# Antibody Fv variants against a DUF2384 domain-containing protein

The target is a DUF2384 domain-containing protein from Cytophagales.

Target sequence: MTVRMVNERLGGYGVLKHAVNNSFDLALLAEKGIPKAAIQHLADSAGIDAREIIALLPVTPRNLLRYDETDLLSNVVSDHLIALADLFAVGTRVLGNEYFLDWLHREILALGNEKPIHYLRTHAGIDLVKTELGRMEHGIFA

Starting Fv, numbered sequentially along each chain: VH: QVQLVQSGAEVKKPGASVKVSCKAFGYTFTFYSIHWVRQAPGQGLEWVGWISDNGVLANYAQKFQGRVTMTRDTSISTAYMELSRLRSDDTAVYYCARSIFGNRGLAIWGQGTMVTVSS VL: DIQMTQSPSSVSASVGDRVTIACRASESINNYLNWYQQRPGKAPQLLIYAASTLQSGVPSRFSGSGSGTDFTLTINSLQPEDFATYYCQQDRGFRFTFGGGTKLEIK

The two are predicted to dock like this:
Amino acid sequence: MTVRMVNERLGGYGVLKHAVNNSFDLALLAEKGIPKAAIQHLADSAGIDAREIIALLPVTPRNLLRYDETDLLSNVVSDHLIALADLFAVGTRVLGNEYFLDWLHREILALGNEKPIHYLRTHAGIDLVKTELGRMEHGIFA
Amino acid sequence: QVQLVQSGAEVKKPGASVKVSCKAFGYTFTFYSIHWVRQAPGQGLEWVGWISDNGVLANYAQKFQGRVTMTRDTSISTAYMELSRLRSDDTAVYYCARSIFGNRGLAIWGQGTMVTVSS
Amino acid sequence: DIQMTQSPSSVSASVGDRVTIACRASESINNYLNWYQQRPGKAPQLLIYAASTLQSGVPSRFSGSGSGTDFTLTINSLQPEDFATYYCQQDRGFRFTFGGGTKLEIK
Repeated sequence: MTVRMVNERLGGYGVLKHAVNNSFDLALLAEKGIPKAAIQHLADSAGIDAREIIALLPVTPRNLLRYDETDLLSNVVSDHLIALADLFAVGTRVLGNEYFLDWLHREILALGNEKPIHYLRTHAGIDLVKTELGRMEHGIFA
Repeated sequence: QVQLVQSGAEVKKPGASVKVSCKAFGYTFTFYSIHWVRQAPGQGLEWVGWISDNGVLANYAQKFQGRVTMTRDTSISTAYMELSRLRSDDTAVYYCARSIFGNRGLAIWGQGTMVTVSS
Repeated sequence: DIQMTQSPSSVSASVGDRVTIACRASESINNYLNWYQQRPGKAPQLLIYAASTLQSGVPSRFSGSGSGTDFTLTINSLQPEDFATYYCQQDRGFRFTFGGGTKLEIK
């Protein structure tokens, strides 16, 4: 868990309004809810269009239009956003910013010849992609 | 202007090591990976390897595994390739190159560094 | 690793001719293929990426086509500066590979 990097990618204290120093703090944030503004911060830090992040969340874009930037997202949406932030932190660490962004949109043979970003709507899919990044990091090359 | 400037030619004996440098100008070094490609006299291009923009991951062609190390020093915008246990068939021009985006297409090339391995 | 086979290894042509160069991958690489030009004594220069997208500043007489395993570089109306060696290169796999090259010589 890259707690510091997850905190920064979601906008830090200025956005989250809570200190995030460990995994327990992240769990509490998921239960309380994360401000809508964190979506744009994650998108900006990853270099990904916010509409692509929203498409990965278990909420409709129309429903999100009803939120102000300081309104808290549901527990389910907040938990998924934390999981995405963690994945993006891992991917950036392993592949660097430039290649990770491109890699998300490439068809990857080890991932069933699909784009990694297409797996990110579920926690199981996020875990699948994290496992592949782990193989790349530890020298399991094809 | 965007450019990659490499260290000068090297003459080495078999069994030695060589470390070639590649200094970046005119762009944000930490935003792009660096590739290394070599070309023996009269021969084609051969990919040697790559180092990620943050320096955490490097990946090498199979034939160079265990003999090549790629590093980068972000404080001086410089990438390095070190090739050990040199043989005469390592005689080549070694290029560094930067991708357009995401390890796609190598758009920016250094001028090349001739490494000659002879007894 | 993915093997790249270029053909022909050399071709002679005249200014004004149309030339095609073939590149074949040992397995599908979708459109993850690049073309480079190398003039004698110079570093390679990127011509085409993603199989068919011209790099900025490359003349429109160059074109790329293909997907999967079979790719073609076409040069329409050859100019004197086009006599060089051409390489294909795949960036589909974790490890990149170049084709063997095609030398284009003046007739």

All structures and binding changes described here are computational predictions, unconfirmed by measurement.

## Light-chain N30L/F94M

Computationally, the candidate carrying light-chain N30L/F94M binds more favorably than the starting design and is carried forward. Leucine packs against target E107, which asparagine only grazes. Methionine keeps the contacts with target M136 and F141 and also reaches Y99. Broader packing at either site may explain the gain.

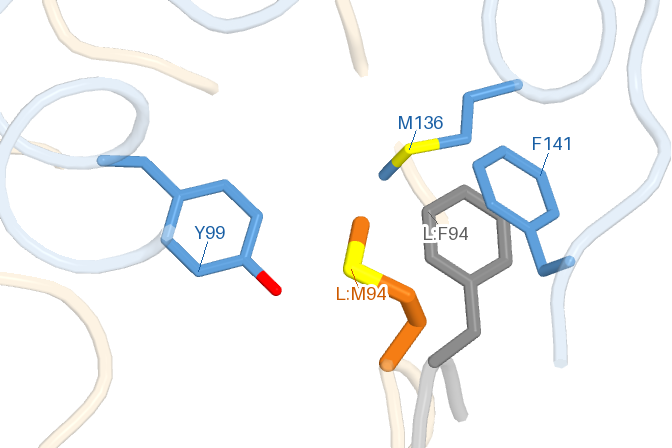
Light-chain F94M, with the old side chain gray, the new one orange, and target Y99, M136 and F141 blue. Dashes in these pictures mark polar contacts in a single prediction; some don't hold up in repeat predictions, and the text doesn't count them.

## Heavy-chain Y32W/N103S and light-chain L30T/M94G

Introducing heavy-chain Y32W/N103S and light-chain L30T/M94G is predicted to lower binding sharply, so the previous candidate stays. The replaced residues pack against target E98, Y99, E107, M136 and F141. No reliable pose emerges; glycine plausibly leaves a hydrophobic patch uncovered, but the four effects cannot be separated.

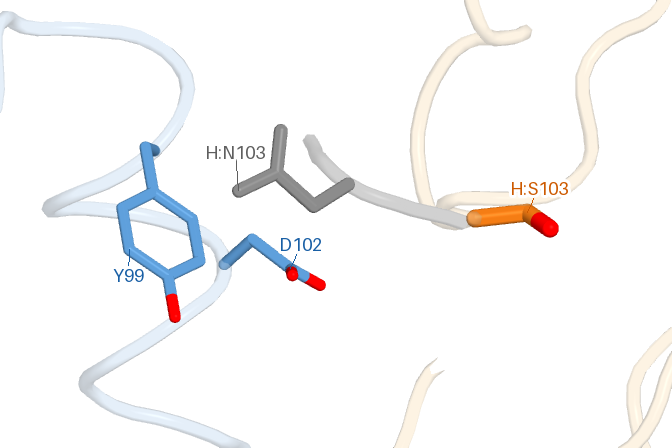
Heavy-chain N103S, overlaid on the earlier pose beside target Y99 and D102.

## Heavy-chain L57W and light-chain R92Y

Modeling suggests that heavy-chain L57W with light-chain R92Y greatly loosens binding versus the best design so far, and neither is kept. Beforehand, leucine rests against target L95, while arginine hydrogen-bonds to target N113 and the E107 backbone. The rigid aromatic replacements may fit poorly, though their placement is uncertain.

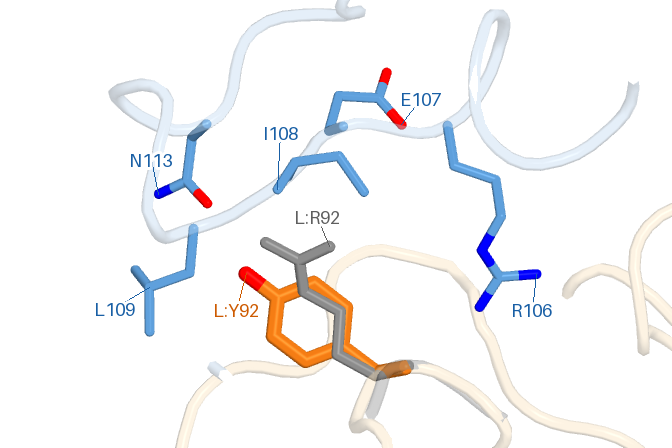
Light-chain R92Y, overlaid on the earlier pose near target E107, L109 and N113.

## Heavy-chain F31K/S33G

Computationally, the candidate carrying heavy-chain F31K/S33G binds more favorably and becomes the best design so far. Lysine, like phenylalanine, only brushes target E98. Glycine gives up serine's hydrogen bonds to that residue, and heavy-chain F101 loses packing, while heavy-chain R104 gains contact with target R106. These contacts do not readily explain the improvement.

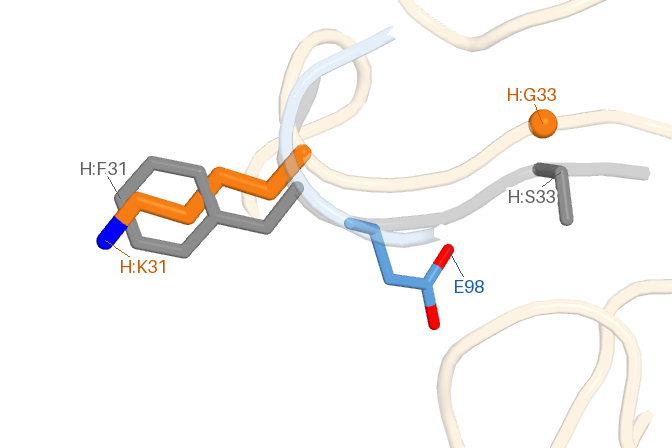
Heavy-chain F31K/S33G beside target E98.

## Heavy-chain V56F and light-chain L30N/R92Q/M94F

Introducing heavy-chain V56F and light-chain L30N/R92Q/M94F is expected to raise binding, and all four mutations are retained. Where valine barely reaches target R93, phenylalanine packs against R93, V94 and E137. Light-chain Q92 preserves the hydrogen bond to the target E107 backbone and adds packing against L109.

The other two mutations restore starting residues. Light-chain N30 trades packing on target E107 for the N113 hydrogen bond that arginine previously supplied, and light-chain F94 covers target Y99 and M136 as methionine does. Light-chain D91 also gains a salt bridge to target R106. The added packing and charge pairing probably help, but no single mutation can be credited.

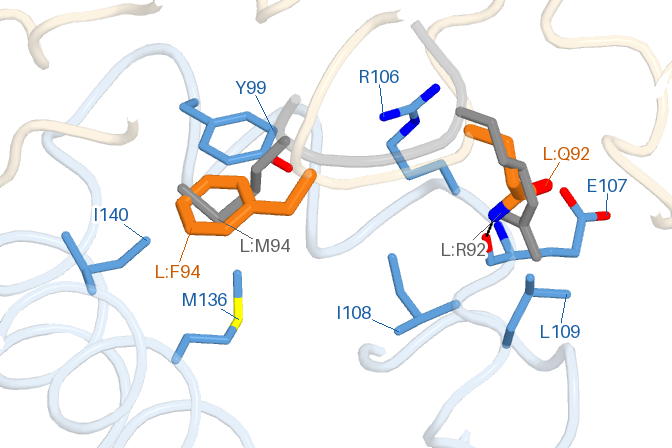
Light-chain R92Q/M94F with target Y99, E107, L109 and M136.

## Heavy-chain G33P/N103H

The modeled complex suggests that heavy-chain G33P/N103H loosens binding substantially, and the pair is dropped. Proline packs against target Y99, whereas histidine largely loses asparagine's contact there. Although Y99 gains other partners, the backbone hydrogen bond from heavy-chain G102 to target E98 disappears, which may matter more.

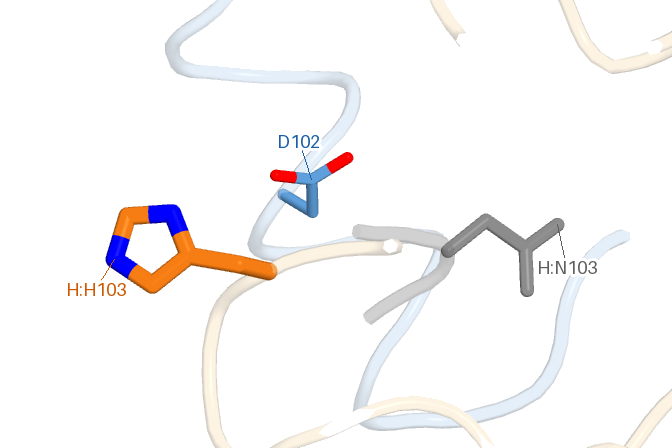
Heavy-chain N103H near target D102, with the old binder overlaid on the new pose.

## Heavy-chain Y32R/R104H

Computationally, the candidate carrying heavy-chain Y32R/R104H binds far less favorably than the best design so far, which stands. The new arginine retains tyrosine's packing against target E98 and adds a salt bridge. Histidine, however, loses the packing and salt bridge at target D102. Being shorter and mostly neutral, it may forfeit more than the new charge pair supplies.

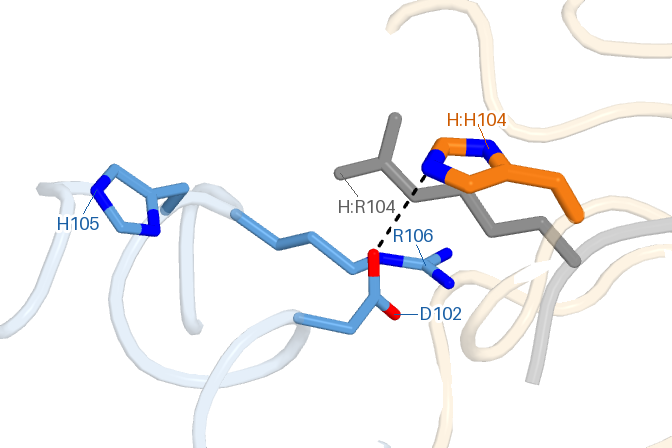
Heavy-chain R104H with target D102, H105 and R106.

## Heavy-chain N54S/F56L/N103D and light-chain N30Y

Introducing heavy-chain N54S/F56L/N103D and light-chain N30Y is predicted to lower binding greatly, and none is kept. The mutations put at risk hydrogen bonds to target N113 and the T92 and R93 backbone, along with packing around R93 and Y99. Without a dependable pose, the decisive loss is unknown.

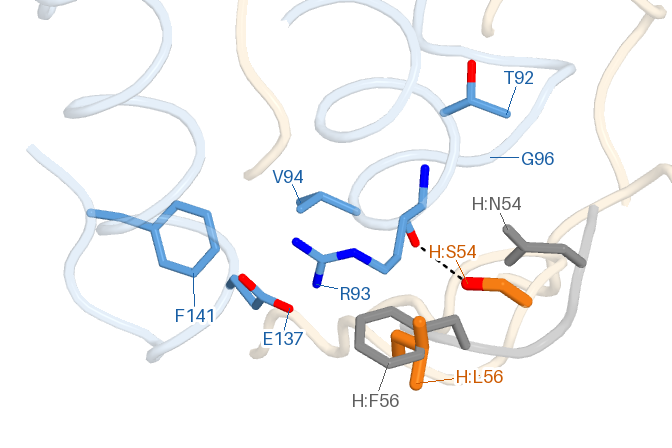
Heavy-chain N54S/F56L near target T92, R93, V94 and E137.

## Heavy-chain F56L/N103D

The modeled complex suggests that heavy-chain F56L/N103D, without the other two mutations, still loosens binding greatly, so it too is dropped. Leucine only skims target R93, losing the aromatic ring's broad contact. Aspartate exchanges packing on target Y99 for a salt bridge to R106, and heavy-chain G102 again loses its bond to target E98. The new charge pair apparently cannot offset these losses.

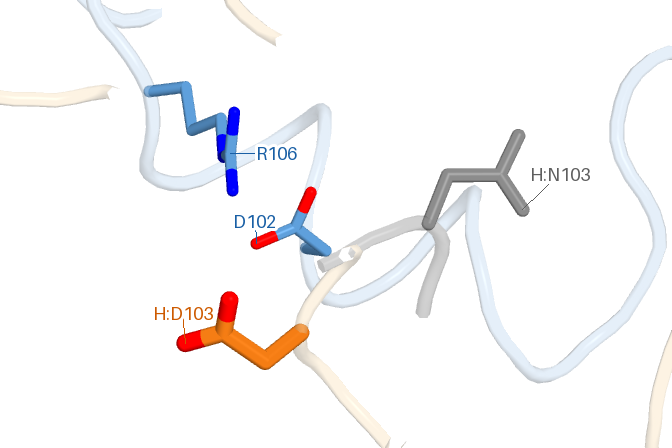
Heavy-chain N103D near target D102 and R106, with the old binder overlaid on the new pose.

## Heavy-chain L57R and light-chain Y32R

Computationally, the candidate carrying heavy-chain L57R and light-chain Y32R binds much less favorably and is set aside. In the best design so far, leucine packs against target V94 and E137, while tyrosine lies against target R106 and hydrogen-bonds to E107. Arginine beside R106 could be repelled, but the complex is too uncertain to tell.

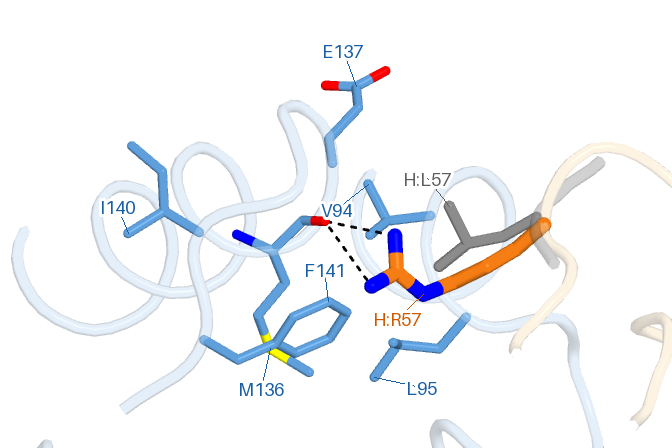
Heavy-chain L57R near target V94, L95 and E137.

## Heavy-chain G33E and light-chain F94L

Introducing heavy-chain G33E and light-chain F94L is expected to lower binding steeply, and neither is retained. No convincing pose results. Glutamate may bring bulk and like charge too close to target E98, and leucine may cover target Y99 and M136 less well than phenylalanine or the longer methionine.

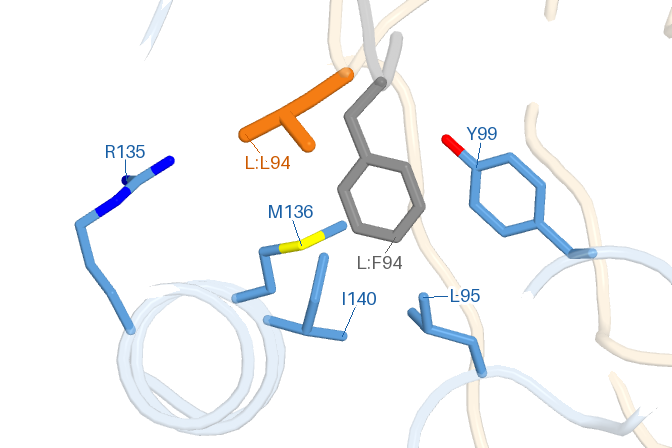
Light-chain F94L, overlaid on the earlier pose near target L95, Y99 and M136.

## Heavy-chain Y32V and light-chain D91S

Modeling suggests that heavy-chain Y32V with light-chain D91S greatly loosens binding, leaving the best design so far unchanged. Valine may be too short to reproduce tyrosine's packing against target E98, and serine cannot form aspartate's salt bridge to target R106. The new contacts remain unresolved.

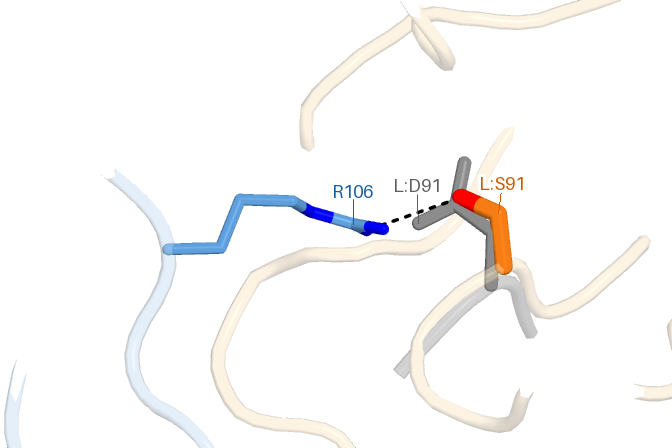
Light-chain D91S beside target R106.

## Heavy-chain Y32F and light-chain Y32K

Computationally, the candidate carrying heavy-chain Y32F and light-chain Y32K binds far less favorably and is discarded. It cannot be placed reliably. Phenylalanine preserves the ring that meets target E98, whereas lysine replaces the tyrosine that engages target R106 and E107. This makes the light-chain mutation the likelier cause, although it is not tested alone.

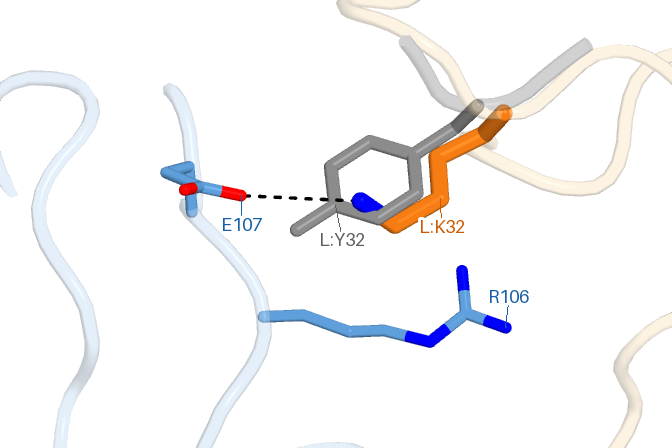
Light-chain Y32K with target R106 and E107.

## Heavy-chain L57N

Introducing heavy-chain L57N is predicted to raise binding, and the mutation is kept. Asparagine loses leucine's contact with target E137 but still packs against V94 and now hydrogen-bonds to its backbone. Elsewhere, heavy-chain W50, D53 and G102 gain contacts with target L95, N97 and R106, respectively, while heavy-chain N54 and F56 lose some of theirs. The gain belongs to this mutation, probably because a compact amide suits the accessible target backbone.

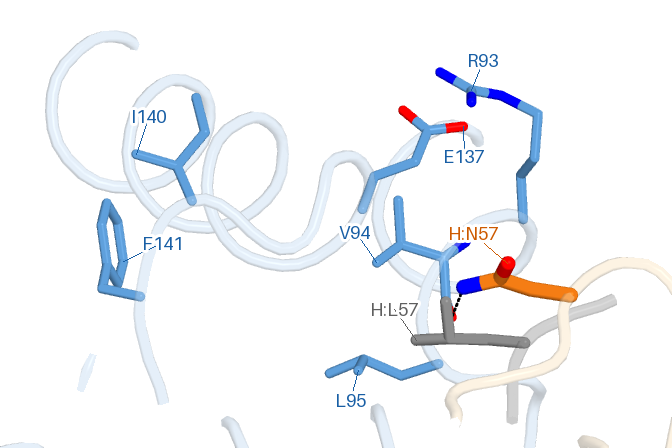
Heavy-chain L57N near target R93, V94, L95 and E137.

## Heavy-chain F31K/S33G/V56F/L57N and light-chain R92Q

With these net mutations, the last candidate is the best overall. It has a confidently modeled interface and is predicted to bind far better than the starting design.

Final Fv: VH: QVQLVQSGAEVKKPGASVKVSCKAFGYTFTKYGIHWVRQAPGQGLEWVGWISDNGFNANYAQKFQGRVTMTRDTSISTAYMELSRLRSDDTAVYYCARSIFGNRGLAIWGQGTMVTVSS VL: DIQMTQSPSSVSASVGDRVTIACRASESINNYLNWYQQRPGKAPQLLIYAASTLQSGVPSRFSGSGSGTDFTLTINSLQPEDFATYYCQQDQGFRFTFGGGTKLEIK

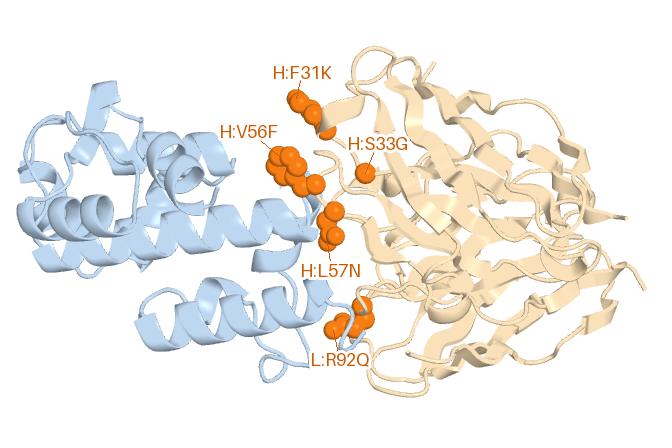
The whole final complex, with the target pale blue, the binder pale orange and side chains that differ from the start as orange spheres.

## What the predictions favor

The predictions favor a heavy chain that follows target T92 through D102 with hydrogen bonds and packing. Compact polar residues at heavy-chain D53, N54 and N57 engage the target backbone, flanked by aromatic W50 and F56. Heavy-chain S99 and the backbones of G33 and G102 hold target E98. Neutral heavy-chain N103 rests against target Y99, and long, cationic heavy-chain R104 pairs with target D102.

At the target loop around R106 and E107, the models favor aromatic light-chain Y32, acidic D91 and a hydrogen-bond donor at position 92, with light-chain N30 reaching target N113. Phenylalanine or methionine at light-chain position 94 covers target Y99 and M136.

Changes to avoid, all inferred from combined mutations, include proline or glutamate at heavy-chain position 33, tryptophan or arginine at 57, and replacement of heavy-chain Y32, N103 or R104. In the light chain, they include positive charge at position 32, loss of the acid at 91, and glycine or leucine at 94. An added salt bridge does not appear to compensate for disrupting established contacts.